# Side-chain recognition between a minibinder and a DUF4180 protein

The target is a DUF4180 domain-containing protein from Burkholderiaceae: MDYRLTLIGSHRVLIQSECASPVKQEHDALDLIMLARRHRADYLVVRAQSLHHEFYRLDSGFAGAFLQKLMNYGIRIAVVGNIDEWLARSNAFREFVLESNSGKSVWFIATEQDLMSKLSA

The starting design is a 77-residue minibinder: MRRRMSRRYREDLIRMLEIELKKVRGEPLTEEDRRFVRENPELRGWAKLAVLIAAGGNPALAPAAIRRRLRELRRAQ

Here is the predicted structure of the unmutated complex.
Amino acid sequence: MDYRLTLIGSHRVLIQSECASPVKQEHDALDLIMLARRHRADYLVVRAQSLHHEFYRLDSGFAGAFLQKLMNYGIRIAVVGNIDEWLARSNAFREFVLESNSGKSVWFIATEQDLMSKLSA
Amino acid sequence: MRRRMSRRYREDLIRMLEIELKKVRGEPLTEEDRRFVRENPELRGWAKLAVLIAAGGNPALAPAAIRRRLRELRRAQ
């Protein structure tokens, strides 16, 4: 069981399990979208380490293609975990994270506790 | 080691978004525009994502979203 539906506050959240298969390719978003729609979830939570490293390289196109697919279907996403290595390597990625976190569609959050607090408010 | 965003880096972000605005309006790119994009693939990636997030994935909102972001970046100078 790779993802579990959980109710957090008023939200229906599809949370990646610890044993879930990694997100290896940008088109894996299509499987996640299908699963989220089946469960009527509007939030998807993935672990930062489960995303293929190309996601964190903005010149790869991975993040853009993956996130575009999710957003086309109204799926919001939180990436939970430590991304400090990627923030240190790229000013462009740092700017992207800052912009994403100020909005509503894509969040980069350090811990599950911070995520739970943010969604339960 | 903290990285500080320089005026030059901010101007490069602005330049890339101006090019993205041309694209969404259907305006032709100059050869200088095309070279800047080729030479700055990471900033190109950032610009596409910034537009995506600001427009909420809706292409019809992309021009307004880009113009708003440009105003924010220019004001920070």
């Amino acid at each position: 069981m790779d993802y579990r539906l959980t109710l957090i506050g008023s939200h229906r959240v599809l949370i990646q399990s610890e044993c879930a298969s990694p997100v290896k390719q940008e088109h894996d978003a299509l499987d996640l979208i299908m699963l989220a729609r089946r469960h009527r979830a509007d939030y998807l939570v993935v672990r930062a380490q489960s995303l293929h490293h190309e996601f964190y390289r903005l010149d790869s196109g991975f993040a853009g293609a993956f996130l575009q697919k999710l957003m086309n279907y109204g799926i919001r996403i939180a990436v939970v975990g430590n991304i400090d290595e990627w923030l240190a390597r790229s000013n462009a990625f740092r700017e992207f994270v800052l912009e994403s976190n100020s909005g509503k569609s894509v969040w980069f959050i350090a811990t599950e506790q911070d995520l739970m607090s943010k969604l339960s408010a | 080691m903290r990285r500080r965003m320089s005026r030059r880096y901010r101007e490069d972000l602005i330049r890339m978004l101006e090019i993205e605005l041309k694209k969404v309006r259907g305006e032709p790119l100059t050869e200088e525009d095309r070279r800047f994009v080729r030479e700055n693939p990471e900033l190109r990636g950032w610009a596409k994502l910034a537009v995506l997030i600001a427009a909420g994935g809706n292409p019809a909102l992309a021009p307004a979203a880009i113009r708003r972001r440009l105003r924010e970046l220019r004001r920070a100078q």

The site is mostly helical. The target offers a nonpolar patch of Leu58, Ala63, Leu67, Met71, Phe96 and Val106, along with polar Gln68, Ser90 and Asn91 and acidic Asp59, Glu95 and Glu99. The binder lays helix 3 across the patch, with further contacts from its N-terminal loop and helices 1 and 4. All structures and outcomes here come from computation, not experiment.

## 1. Tyr9→Gln

Tyr9, in binder helix 1, rests against the target's Asn91 and hydrogen-bonds to the backbone of its Ala92. Benchmarked against the starting design, the variant ranks lower for predicted binding and is set aside. Gln9 only grazes Asn91. The looser hold probably explains the loss, despite a new salt bridge from binder Arg69 to target Glu95.

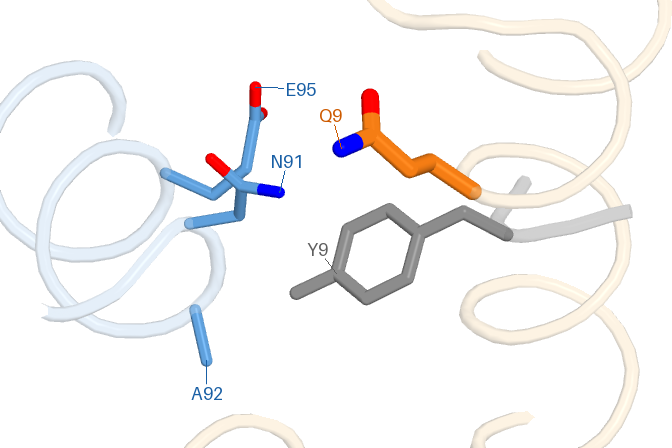
Tyr9→Gln beside target Asn91, Ala92 and Glu95, with the old side chain gray, the new one orange and target residues blue. In every panel, a dashed line is a polar contact in that particular model; the text follows the consensus of the predictions, so the two can differ.

## 2. Leu13→Val and Leu49→Ser

Leu13, in helix 1, brushes the target's Glu95, while Leu49, in helix 3, nestles against its Leu58, Ala63, Gly64 and Phe96. The variant is dropped, as it is predicted to bind far worse. No reliable placement emerges. Small, polar serine would suit the nonpolar patch poorly, though the two swaps are not separated.

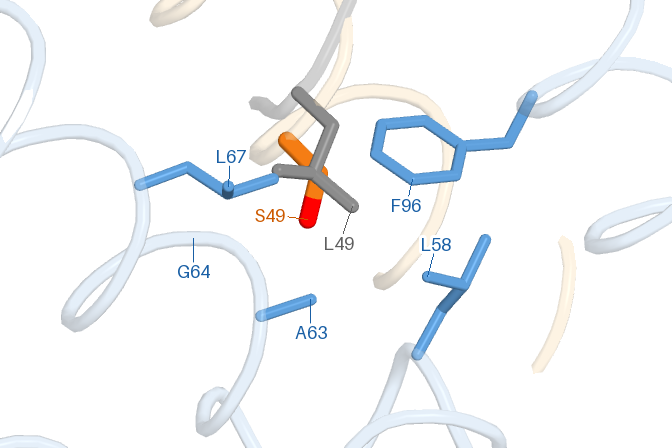
Leu49→Ser among target Leu58, Ala63, Gly64, Leu67 and Phe96.

## 3. Arg3→Thr, Glu42→Pro, Leu43→Met and Leu49→Ile

Arg3 and Leu43 skim the target's Asn91 and Ala92 respectively, Glu42 hydrogen-bonds to its Ser90, and Leu49 covers the patch. Modelling suggests much poorer binding, so the starting design stays. The binder's position is uncertain. Proline may disturb helix 3, and isoleucine may fit differently from leucine, but neither can be singled out.

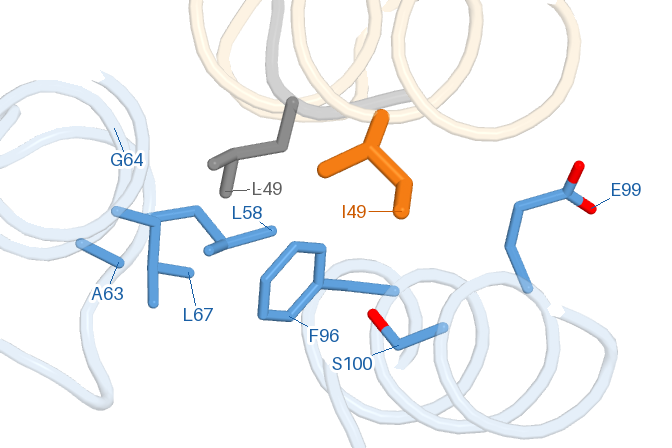
Leu49→Ile near target Leu58, Ala63, Leu67 and Phe96.

## 4. Trp46→Val and Ile53→Met

In helix 3, Trp46 lies against the target's Glu95, Phe96 and Glu99, hydrogen-bonding to the last, and Ile53 meets its Phe96 and Val106. Predicted affinity worsens sharply, and neither swap is kept. Without a dependable model of the complex, disrupted packing around Phe96 is only a plausible cause.

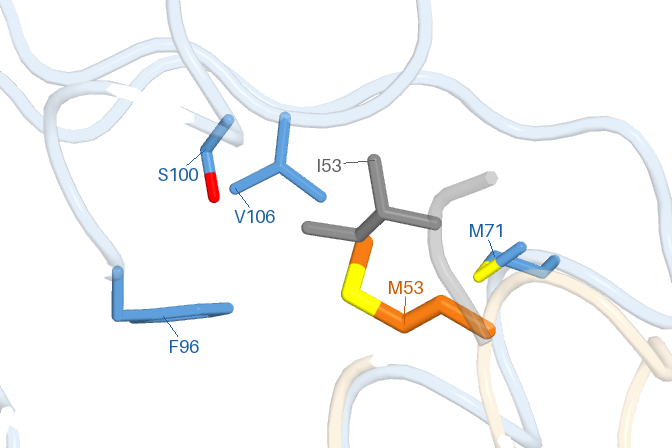
Ile53→Met beside target Met71, Phe96, Ser100 and Val106.

## 5. Tyr9→His, Gly45→Phe, Leu49→Val and Arg69→Ile

Tyr9 holds the target's Asn91 and Ala92, Gly45 grazes its Leu58, and Leu49 sits on the patch. Arg69, in helix 4, forms a salt bridge with target Glu99. By the model's reckoning, the variant is a far weaker binder, and it is discarded. It settles into no clear position, perhaps because it shortens a nonpolar contact, adds bulk nearby and removes a charge pair all at once.

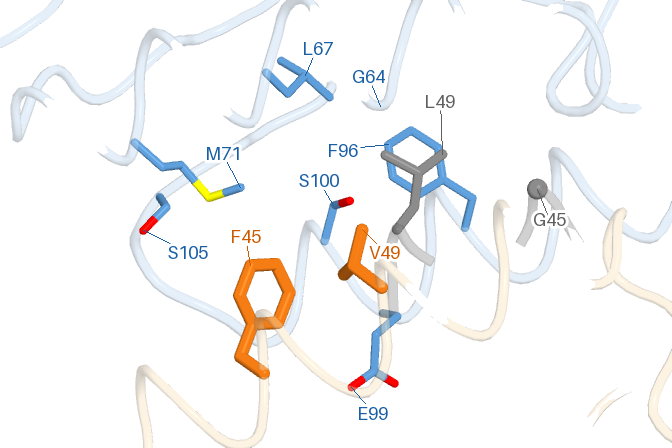
Leu49→Val and Gly45→Phe near target Gly64, Leu67, Met71 and Phe96.

## 6. Arg2→Gly and Ile53→Leu

Arg2, in the N-terminal loop, has no lasting partner, while Ile53 touches the target's Phe96 and Val106. Set against the starting design, the variant ranks higher for predicted binding and becomes the best design so far. Leu53 keeps both contacts and adds the target's Glu99 and Ser100, while Gly2 stays free. Leucine branches farther from the backbone and probably fits this surface better, though the glycine may contribute.

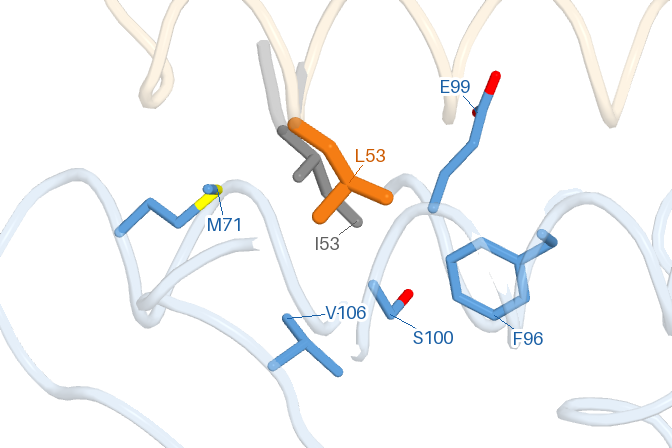
Ile53→Leu among target Phe96, Glu99, Ser100 and Val106.

## 7. Arg67→Glu and Arg69→Lys

In helix 4, Arg67 makes no regular contact, and Arg69 now pairs with the target's Glu95 and Glu99. The prediction is no gain and no loss, so the swaps are not adopted. Glu67 finds no partner, and Lys69 bridges only to Glu99, which suggests that one charge pair suffices here.

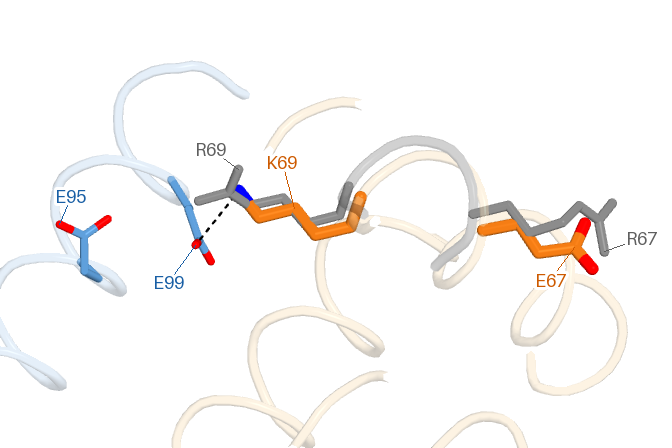
Arg69→Lys and Arg67→Glu with target Glu95 and Glu99.

## 8. Leu49→Glu and Arg69→Pro

Leu49 occupies the nonpolar patch, and Arg69 bridges to the target's Glu95 and Glu99. The calculation points to much poorer binding, and the variant is rejected. No trustworthy arrangement is found. Burying a carboxylate is probably costly, while proline removes a positive charge and may distort helix 4.

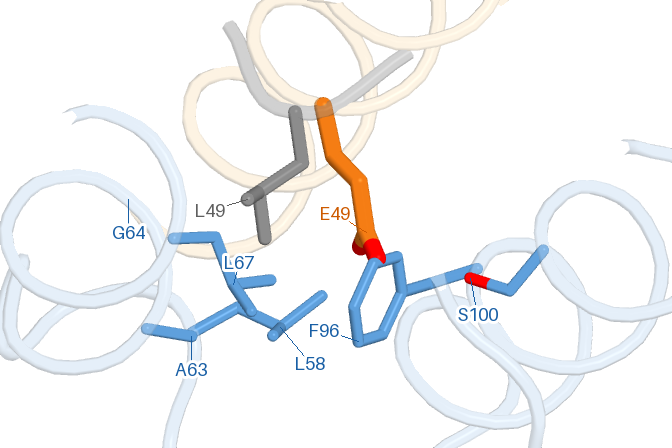
Leu49→Glu, laid onto the earlier design's pose, near target Leu58, Ala63, Leu67 and Phe96.

## 9. Arg3→Lys and Gly56→Ile

Both positions lie in loops: Arg3 now has no stable contact, and Gly56 just reaches the target's Met71. Computed affinity falls steeply, and both swaps are left behind. Lys3 remains free, Ile56 brushes the target's Met71 and Ser105, and binder Glu42 gains contact with target Asp59. These small changes do not explain so large a loss.

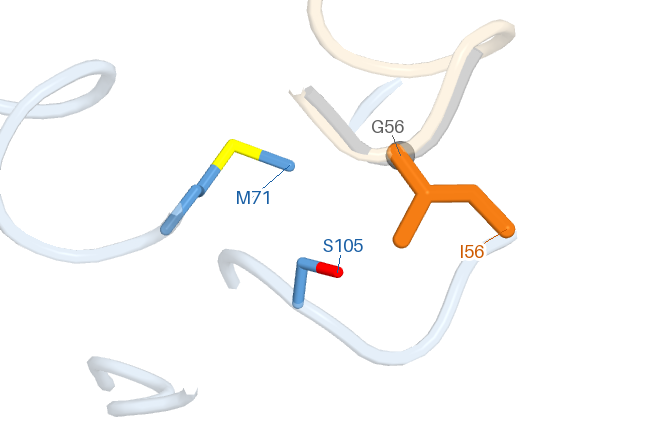
Gly56→Ile beside target Met71 and Ser105.

## 10. Trp46→Leu

Trp46 now spreads over the target's Ala92, Glu95, Phe96 and Glu99. The model judges the variant a stronger binder, making it the best design so far. Leu46 keeps all those partners but Glu99. Binder Glu42 gains contact with target Asp59, and binder Leu49 loses target Gly64. This lone swap shows that the large ring is dispensable in the model, perhaps because leucine seats more easily against Phe96.

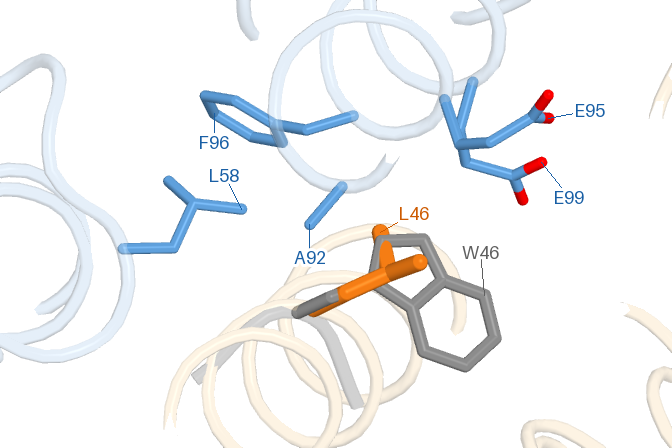
Trp46→Leu among target Leu58, Ala92, Glu95, Phe96 and Glu99.

## 11. Gly2→Thr, Tyr9→Gln, Leu49→Thr and Arg69→Ile

Gly2 is free, Tyr9 holds the target's Asn91 and Ala92, Leu49 meets its Leu58, Ala63 and Phe96, and Arg69 pairs with its Glu99. Compared with the best design so far, the variant ranks far lower for predicted binding and is not retained. The binder shifts, with Thr49 against the target's Phe96 and Glu99, Thr2 grazing its Gln68 and Asn72, and Gln9 and Ile69 disengaged. Losing several anchors together probably unseats it.

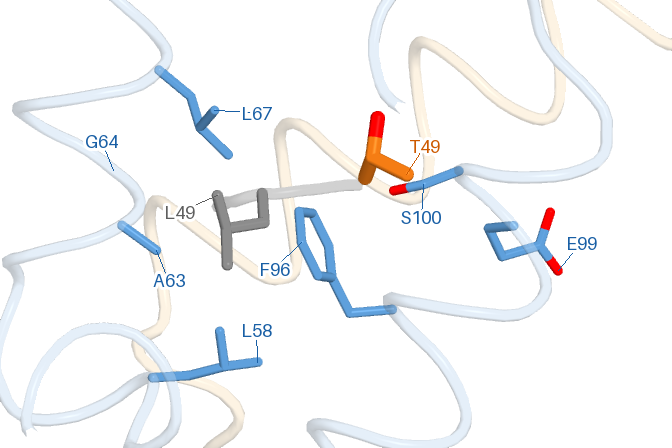
Leu49→Thr near target Leu58, Ala63, Phe96 and Glu99.

## 12. Arg4→Thr

Arg4, in the N-terminal loop, has no consistent contact with the target. The variant brings neither gain nor loss in predicted binding, so arginine stays. Thr4 is equally unengaged, which fits the result.

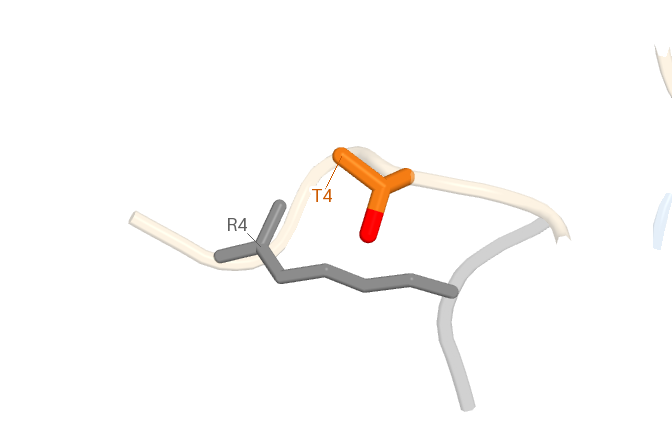
Arg4→Thr, with no target residue close enough to draw.

## 13. Arg4→Thr, Met5→Leu, Tyr9→Glu and Arg69→Lys

Arg4 is free, Met5 leans on the target's Glu95, Tyr9 holds its Asn91 and Ala92, and Arg69 pairs with its Glu99. Modelling suggests better binding, and all four swaps enter the best design so far.

The N-terminal loop now lies along the target. Thr4 hydrogen-bonds to the target's Asn91 backbone and to Glu95, and rests against its Arg94 and Leu98. Binder Met1 touches Glu95, which also takes hydrogen bonds from the backbones of binder Gly2 and Arg3. Leu5 meets the target's Asn91 and Glu95, Glu9 lies against Asn91 and hydrogen-bonds to it, and Lys69 keeps the salt bridge.

These gains probably outweigh the lost contacts of binder Glu42 with target Asp59 and binder Leu49 with target Leu58. Since Thr4 alone is neutral, its new role appears to depend on one or more accompanying swaps.

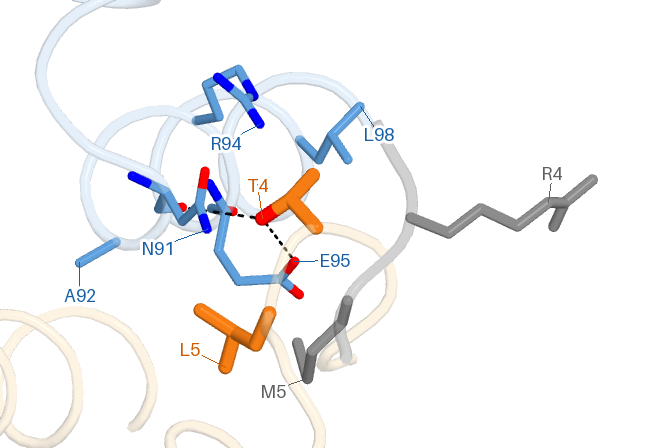
Arg4→Thr and Met5→Leu beside target Asn91, Arg94, Glu95 and Leu98.

## 14. Arg3→Ile and Leu46→Glu

Arg3 bonds through its backbone to target Glu95, and Leu46 contacts the target's Leu58, Ala92, Glu95 and Phe96. Expected affinity worsens greatly, and the variant is discarded. The binder relocates, with Glu46 hydrogen-bonding to the target's Lys104 and Ser105. A carboxylate is probably unwelcome between the original nonpolar and acidic partners, though Ile3 also loses its contact.

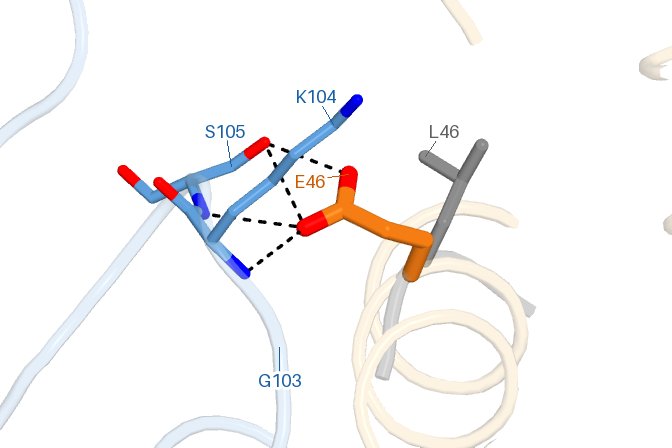
Leu46→Glu near target Gly103, Lys104 and Ser105, with the earlier binder laid onto the variant's pose.

## 15. Glu9→Gln and Leu52→Ser

Glu9 engages the target's Asn91, while Leu52, in helix 3, covers its Leu67, Gln68 and Met71. In the model's estimate, the variant is a weaker binder, and it is not kept. Gln9 retains only the hydrogen bond to Asn91, Ser52 bonds to Gln68, and binder Leu49 regains target Gly64. The lost nonpolar cover at position 52 is the likelier cause, but is not isolated.

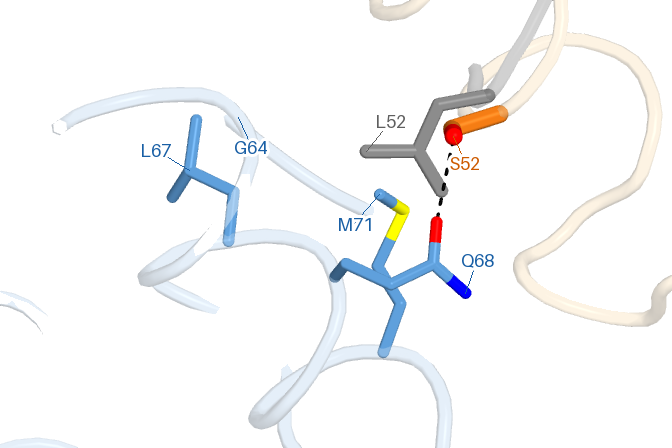
Leu52→Ser beside target Gly64, Leu67, Gln68 and Met71.

## 16. Leu5→Phe, Glu9→Lys, Pro41→Leu and Leu53→Asn

Leu5 touches the target's Asn91 and Glu95, Glu9 its Asn91, Pro41 its Asp59, and Leu53 its Phe96, Glu99, Ser100 and Val106. Benchmarked against the best design so far, the variant ranks far lower for predicted binding and is dropped. Leu41 keeps its partner and Lys9 forms a salt bridge with Glu95, but Phe5 hardly reaches the target, and binder Met1 and Thr4 lose contacts. Asn53 gives up Phe96 and Val106. Both the looser loop and the polar residue at 53 probably count.

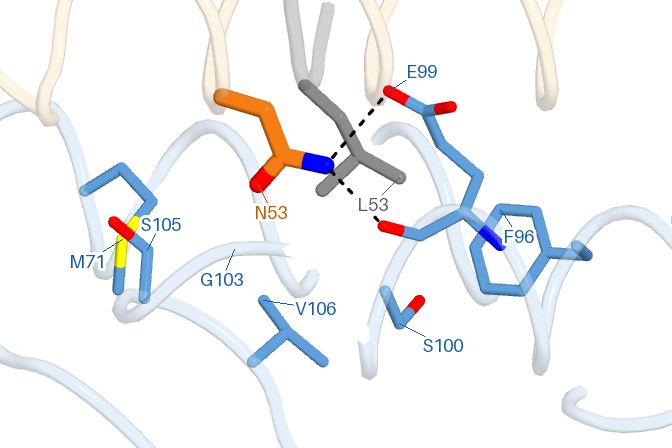
Leu53→Asn near target Phe96, Glu99, Ser100 and Val106.

## What this target wants from a binder

The best design overall is variant 13, predicted to bind far better than the start: MGRTLSRREREDLIRMLEIELKKVRGEPLTEEDRRFVRENPELRGLAKLAVLLAAGGNPALAPAAIRRKLRELRRAQ

It carries Arg2→Gly, Arg4→Thr, Met5→Leu, Tyr9→Glu, Trp46→Leu, Ile53→Leu and Arg69→Lys, and its interface is modelled with confidence.

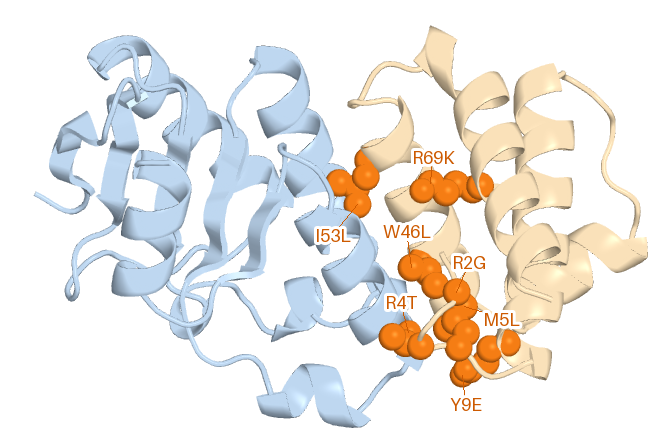
The final complex, with the target pale blue, the binder pale orange and side chains that differ from the start as orange spheres.

The predictions favor a stripe of leucines on binder helix 3. Those at 46, 49 and 53 gather around the target's Phe96, while Leu52 covers its Leu67 and Met71. At the edge, they favor Thr4, Leu5 and Glu9 in combination, with the loop backbone bonded to target Glu95 and position 9 holding target Asn91. Either arginine or lysine at 69 can pair with target Glu99.

They disfavor polar or charged side chains in the leucine stripe. Every variant replacing Leu49 fares far worse, even with isoleucine or valine, although each also carries other swaps. Prolines at 42 or 69 and a bulky residue at 56 likewise appear only in much poorer combinations, and are best treated with caution.